# Binder design against a PilT protein domain protein from Methylococcales

Target sequence: MILDASALLAYLQQEKGSAQVEDILPIAFISTVNWCEVIQKLRVRSVDVGLVSKNLEILGLKIISFSREHAEKASELYQLTSPFGLSLGDRACLATGLVENMPVVTADKVWQELPLSLAIKLIR

Starting binder sequence: DDDEELEFQIRLLEVLASALLRMIRRRRHHHHDGDDDDDDEKIYKKVEKLFKILWLELKRMQIKRAKKKKKQ

Backbone model:
């Protein structure tokens, strides 16, 4: 299952949905784009990103490099997703899910309104 | 705010420490079932080592928090 930044941050901060994300971690993936978003926020908060990264890897999280194929898929999603307020990072997550044929997991309920043939799990 | 940042860091490390501890406890319960997978042993060695590092870092931050509250 592909996590977006909001889902992983909800876990790390013990926000609503944290338990659902913990259950997913053994089979979880995150794009390098969304990983960047997460660790950027952690660095701003003076968190040891290396320690967090090692912990998440042991818990099962895997990082998928954002490829040219992912980028081209994300660009195809722009007109569909920008009216809903989704960012480039959000499109990177959705594109990774479509290319890898995996469900995506998010804390943002707006994603369920997207007219995509992609399984989207909302953590609540 | 330095207090807010320290509290954030402590909570985050607590989340990770709790997750690793649950992995360690799960292995102890299942180990008696005679599962001798070498790959599992290597993974749990890494889990225990990382937990000790995380635990020491968490203790350091908790002491720092206690010292700041004392001065205030």
């Amino acid at each position: 299952m592909i996590l977006d930044a909001s889902a992983l941050l909800a876990y790390l901060q013990q926000e609503k949905g944290s338990a659902q994300v913990e259950d997913i971690l053994p089979i979880a993936f995150i794009s390098t784009v969304n990983w960047c978003e997460v660790i950027q926020k952690l660095r701003v908060r003076s968190v040891d990103v290396g320690l967090v990264s090692k912990n998440l890897e042991i818990l099962g999280l895997k990082i998928i490099s954002f490829s040219r194929e992912h980028a081209e898929k994300a660009s195809e999603l722009y007109q569909l997703t920008s009216p809903f307020g989704l960012s480039l990072g959000d499109r990177a997550c959705l594109a990774t899910g479509l290319v890898e044929n995996m469900p995506v997991v998010t804390a943002d309920k707006v994603w369920q309104e997207l007219p995509l043939s992609l399984a989207i799990k909302l953590i609540r | 705010d330095d207090d807010e940042e320290l509290e954030f860091q402590i909570r985050l490390l607590e989340v990770l420490a709790s997750a690793l501890l649950r992995m360690i406890r799960r292995r102890r319960h299942h180990h008696h079932d005679g599962d001798d997978d070498d790959d599992d042993e290597k993974i749990y060695k890494k889990v225990e080592k990382l937990f000790k590092i995380l635990w020491l870092e968490l203790k350091r931050m908790q002491i720092k928090r206690a010292k700041k509250k004392k001065k205030q």

All structures and outcomes here are computed, with a prediction rather than an assay deciding each verdict.

## Helix 1 beside target Gln13 and Gln14

The Glu7Ser and Arg11Thr variant is a keeper, predicted to bind better than the starting design. Position 7 has no stable target contact before or after, but Thr11 rests against target Gln13, where arginine had no steady partner. Binder Phe8 gains a backbone hydrogen bond to the same glutamine, while binder Glu5 loses its salt bridge to target Arg45. The shorter threonine may help the helix settle, though neither mutation is tested alone. This design becomes the template, the base for further mutations.

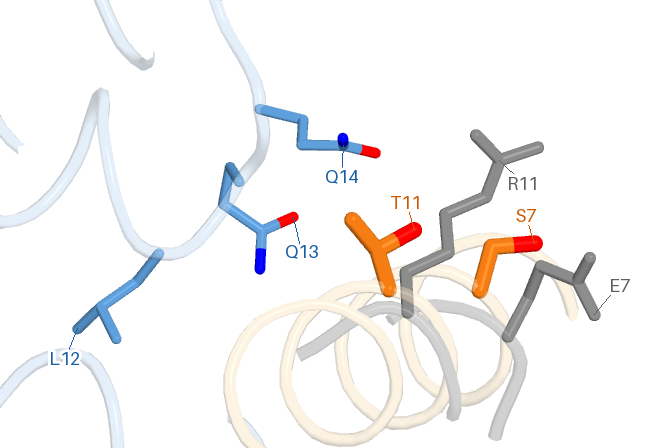
Arg11Thr and Glu7Ser near target Leu12, Gln13 and Gln14, with old side chains gray, new ones orange and target residues blue. In every panel, a dashed line is a polar contact in that particular model; only those that persist from model to model count as bonds in the text.

Phe8Leu with Val15Thr probably impairs binding severely. The binder's Phe8 ring spans target Gln13, Leu42, Arg45 and Val47, whereas leucine misses both hydrophobic partners and loses the backbone hydrogen bond. Thr15 adds a hydrogen bond to target Gln14, apparently too little to compensate.

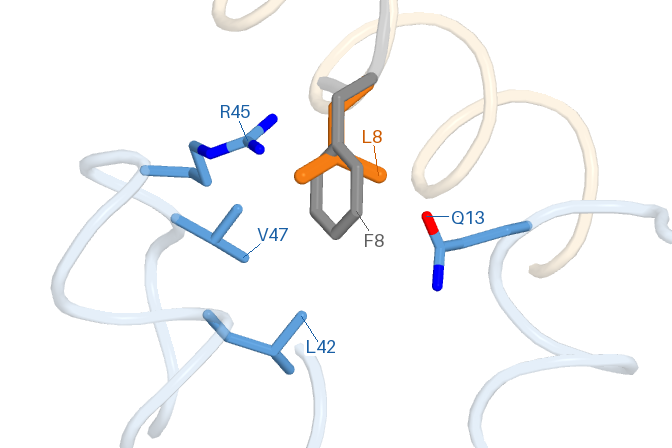
Phe8Leu with target Gln13, Leu42, Arg45 and Val47.

## Helix 2 and the edge at target Arg45

For the Glu4Gln and Leu50Phe variant, predicted affinity falls far below the template's. Position 4 only grazes target Arg45 either way. On helix 2, Phe50 keeps leucine's contacts with target Lys54 and Ile58 but loses target Asn55. Contacts also disappear elsewhere on both helices, suggesting that the ring shifts how the binder sits.

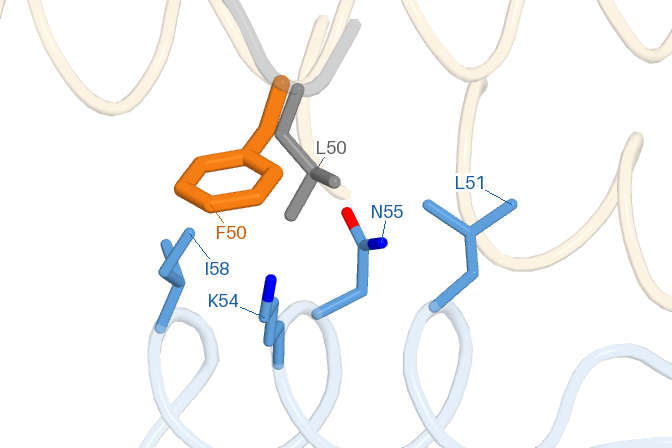
Leu50Phe with target Leu51, Lys54, Asn55 and Ile58.

The Gln9Asn, Val47Tyr and Leu54Met variant is one to drop, with weaker binding predicted. Asn9 still hydrogen bonds to the backbone of target Arg45, Tyr47 still meets target Ile58, and Met54 keeps target Leu51 while adding target Asn55. Binder Leu20 loses that asparagine, but these small changes do not clearly explain the decline.

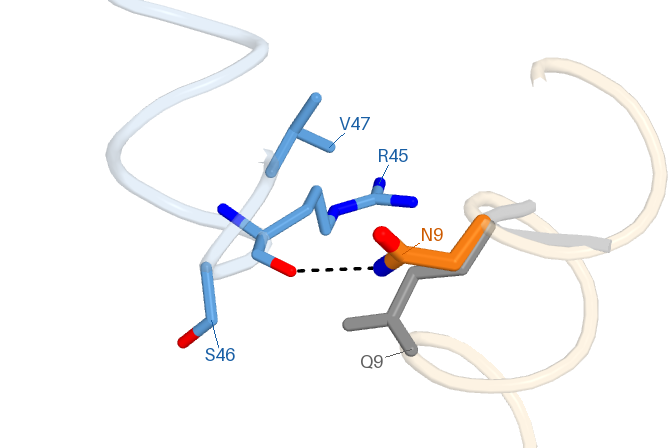
Gln9Asn with target Arg45, Ser46 and Val47.

Combining Glu4Ser, Gln9Lys and Leu54Lys is expected to impair binding greatly. The binder cannot be placed reliably, so its new contacts are unknown. One lysine replaces a glutamine bonded to the backbone of target Arg45, and the other a leucine lying against target Leu51. Positive charge plausibly suits neither an arginine neighbour nor a hydrophobic one.

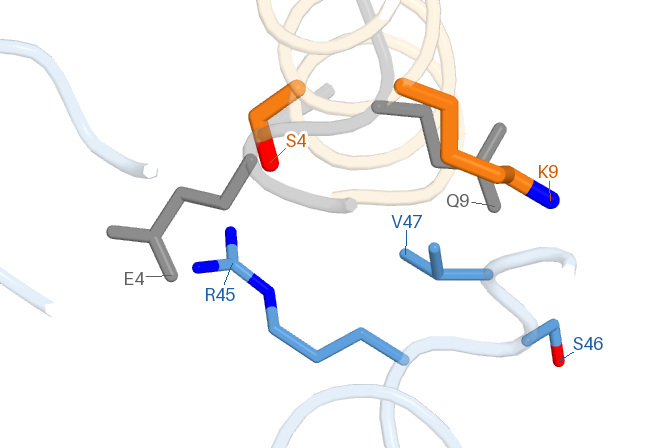
Gln9Lys and Glu4Ser with target Arg45, Ser46 and Val47.

## The hydrophobic face of helix 1

With Phe8His and Thr11Tyr, computed affinity drops steeply, and no dependable bound structure emerges. Histidine is smaller and more polar than the ring that covered target Leu42 and Val47, while tyrosine may crowd target Gln13 where threonine fitted. Either could be responsible.

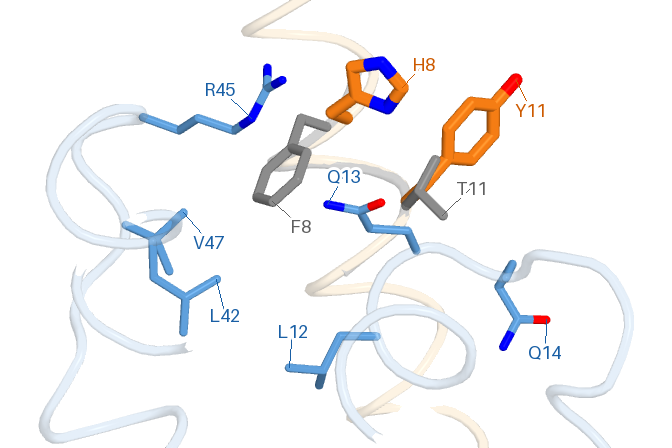
Phe8His and Thr11Tyr with target Gln13, Leu42, Arg45 and Val47.

The Glu4Ala and Leu20Ala design is set aside, predicted to bind far worse. Position 4 stays marginal, but Ala20 has no lasting target contact where leucine reached target Asn55. Binder Leu12 and Leu16 also each lose a hydrophobic contact, so the larger side chain at 20 may help seat the whole helix.

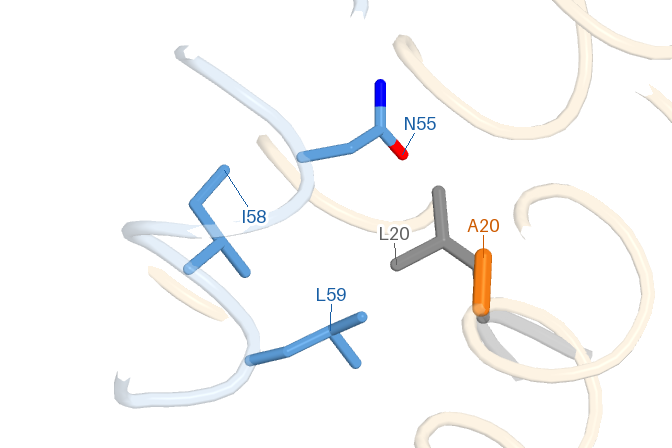
Leu20Ala with target Asn55, Ile58 and Leu59.

Val15Ala with Leu54Phe is predicted to weaken binding sharply. In the template, binder Val15 lies against target Tyr11 and Gln14, and binder Leu54 against target Leu51. The mutations shrink one side chain and enlarge the other, but the resulting complex is too uncertain to show which matters.

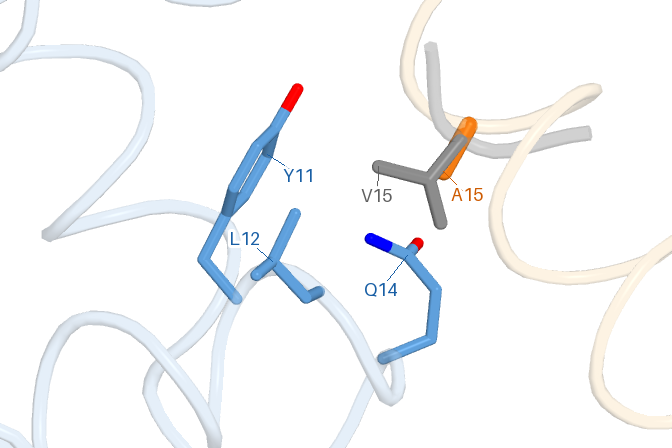
Val15Ala with target Tyr11, Leu12 and Gln14.

For the Phe8Val and Val47Ile variant, modelled affinity falls a long way. Binder Ile47 touches target Ile58 just as valine did, but Val8 retains only target Arg45 among the ring's partners. As with leucine, the likely problem is a side chain too small to span this patch.

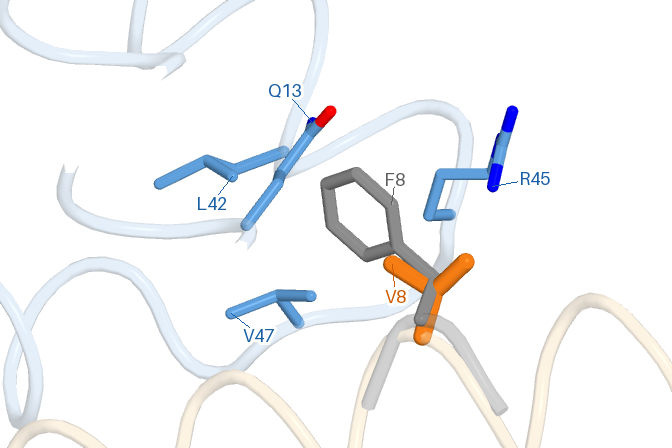
Phe8Val with target Gln13, Leu42, Arg45 and Val47.

The Glu5Leu, Phe8Leu and Leu16Tyr variant is discarded, with much poorer predicted binding and no trustworthy placement. Leu5 cannot make glutamate's side-chain hydrogen bond to target Ser46, and position 8 again loses its ring. Tyrosine may also be too bulky for the space binder Leu16 fills among target Leu12, Val52 and Asn55.

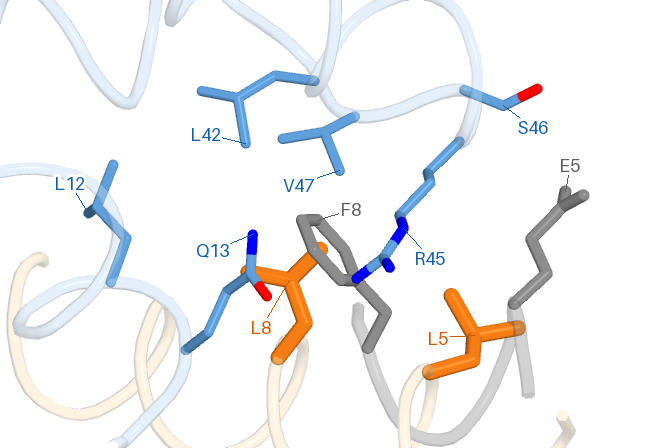
Phe8Leu and Glu5Leu with target Gln13, Leu42, Arg45, Ser46 and Val47.

Glu4Met with Ala19Ile probably does great harm to binding, and the binder's position is unresolved. Binder Glu4 is peripheral, whereas Ala19 sits directly against target Leu59. A branched isoleucine may not fit in that space, although no new contacts are available to confirm this.

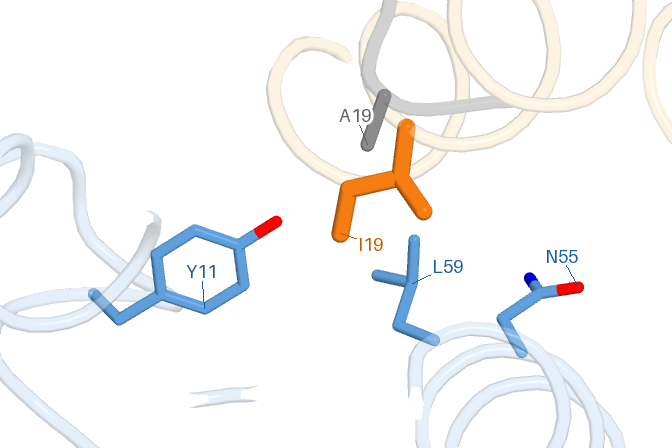
Ala19Ile with target Tyr11, Asn55 and Leu59.

With Phe8Met, Leu12Ile and Leu16Val, expected affinity falls far below the template's, and no reliable binding arrangement appears. The original side chains together cover target Leu12, Leu42, Val47 and Val52. All the replacements remain hydrophobic, which suggests that this surface needs a matching shape as well as nonpolar chemistry.

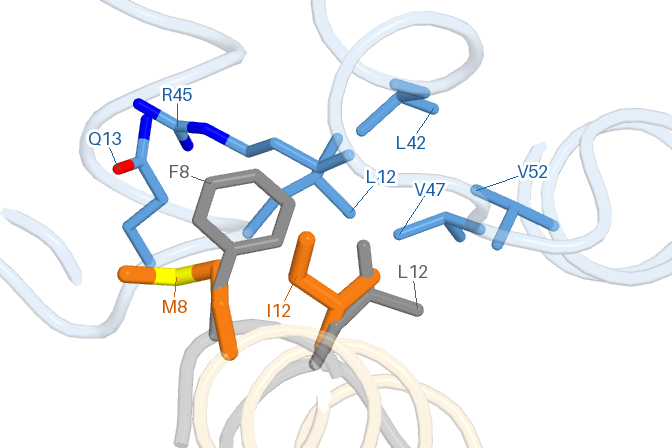
Leu12Ile and Phe8Met with target Leu12, Leu42, Val47 and Val52.

## Around target Tyr11 and Glu22

The Glu5Ser and Ala19Ser variant is kept, with better binding predicted. Ser5 stays against target Arg45 but gives up the hydrogen bond to target Ser46. Ser19 preserves alanine's contact with target Leu59 and adds hydrogen bonds to target Tyr11 and Glu22. A hydroxyl that reaches polar partners with little added bulk is the likelier source of the gain, though it is not isolated. Both mutations enter the template.

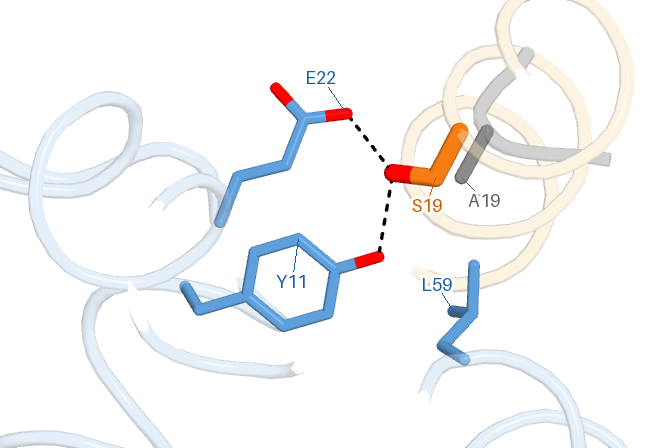
Ala19Ser with target Tyr11, Glu22 and Leu59.

Leu12Val with Val15Ala probably makes little difference to binding. Binder Val12 keeps target Leu12 but loses target Val47 and Val52. Ala15 retains valine's neighbours and gains a backbone hydrogen bond to target Tyr11, while binder Thr11 gains one to target Gln14. Gains and losses may cancel, and the template is unchanged.

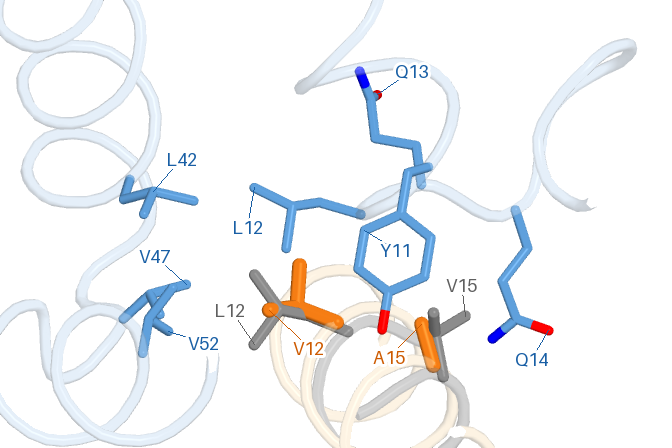
Leu12Val and Val15Ala with target Tyr11, Leu12, Gln14, Val47 and Val52.

For the Ser19Lys, Arg22Lys and Val47Leu variant, predicted affinity plunges, leaving no credible bound structure. Lys19 is probably too long to reproduce serine's hydrogen bonds, and Lys22 may not preserve arginine's salt bridge to target Glu22 despite having the same charge. Leu47, replacing a valine against target Ile58, could also contribute.

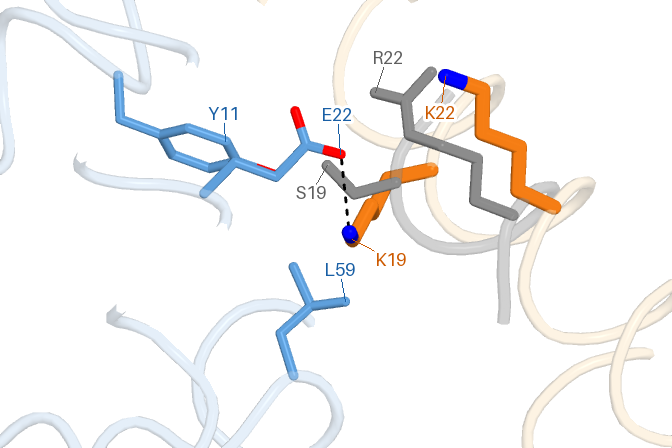
Ser19Lys and Arg22Lys with target Tyr11, Glu22 and Leu59.

The Asp3Glu, Ser5Asp and Val15Ala variant brings no real gain or loss in predicted binding, and is not carried forward. Position 3 stays off the interface, Asp5 adds a salt bridge to target Arg45, and Ala15 again bonds through its backbone to target Tyr11. Binder Glu4 loses a backbone hydrogen bond to target Arg45, perhaps offsetting these additions.

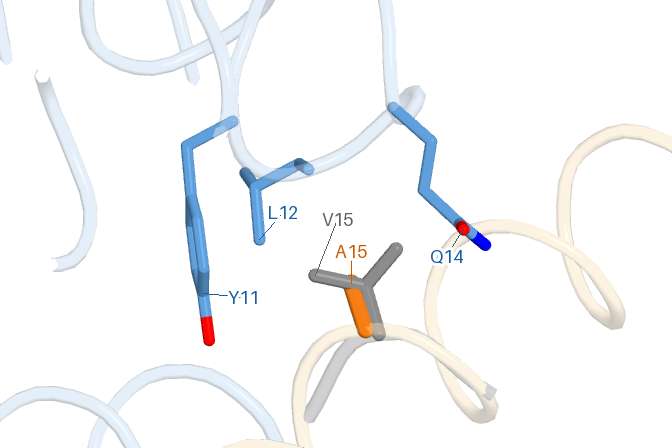
Val15Ala beside target Tyr11, Leu12 and Gln14.

Val15Gln with Ser19Tyr is expected to impair binding heavily. Gln15 finds hydrogen bonds to target Ser18 and the backbone of target Tyr11, but leaves target Leu12. Tyr19 lies against target Glu22 and Leu59 without serine's hydrogen bonds. Binder Leu16 and Leu20 lose contacts too, as if the larger residues push the helix outward.

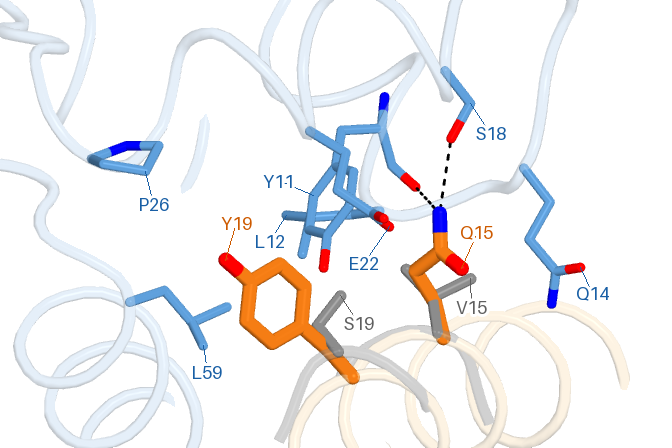
Val15Gln and Ser19Tyr with target Tyr11, Leu12, Ser18, Glu22 and Leu59.

## The flanks at target Gln14 and Lys54

With Val15Ala, Lys46Glu and Leu50Gln, predicted affinity rises above the template's. Ala15 again makes its backbone hydrogen bond to target Tyr11, and binder Thr11 and Glu14 gain hydrogen bonds to target Gln14. Glu46 trades lysine's contact with target Ile58 for a salt bridge to target Lys54, while Gln50 keeps target Lys54 and Ile58 but loses target Asn55. Earlier designs containing Val15Ala bring no improvement, so the helix 2 changes, particularly the complementary charge, plausibly make the difference. All three mutations are retained.

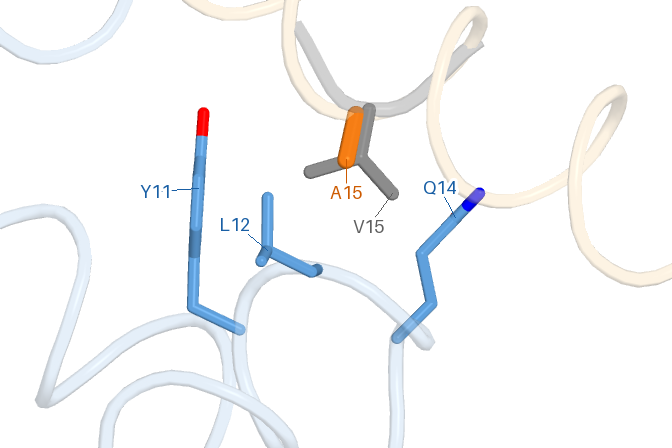
Val15Ala alongside target Tyr11, Leu12 and Gln14.

## The interface as a whole

This last design is the best overall, with a confidently modelled interface and far better predicted binding than the start. It carries Glu5Ser, Glu7Ser, Arg11Thr, Val15Ala, Ala19Ser, Lys46Glu and Leu50Gln.

Final binder sequence: DDDESLSFQITLLEALASSLLRMIRRRRHHHHDGDDDDDDEKIYKEVEKQFKILWLELKRMQIKRAKKKKKQ

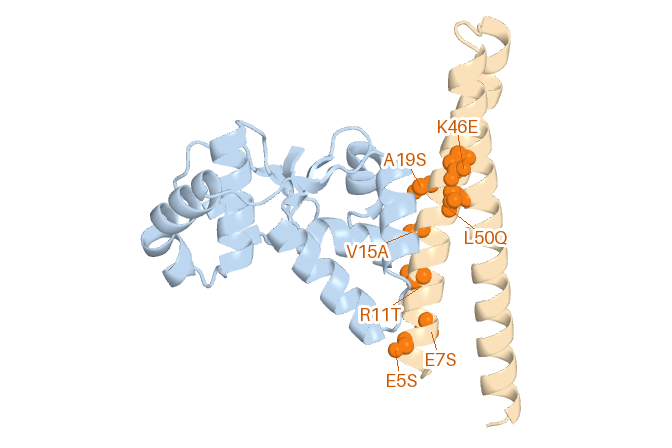
The final complex, with the target pale blue, the binder pale orange and side chains that differ from the start as orange spheres.

The predictions favor a hydrophobic stripe along binder helix 1: Phe8 over target Leu42 and Val47, Leu12 and Leu16 against target Leu12 and Val52, and Leu20 and Met23 at target Leu59. Around it they favor compact residues, with Thr11 beside target Gln13 and Gln14, alanine or valine at 15, and Ser19 bonding to target Tyr11 and Glu22. Binder Gln9 holds the backbone of target Arg45, and binder Arg22 pairs with target Glu22. On helix 2, the preferred combination has Glu46 and Gln50 facing target Lys54, with Leu54 on target Leu51.

The predictions argue against replacing binder Phe8 or Leu16, trimming Leu20, placing bulky residues at 19 or phenylalanine at 50, and exchanging Gln9 or Leu54. Because every design changes several residues at once, each of these preferences is an inference, best supported for phenylalanine at 8 and a small side chain at 19.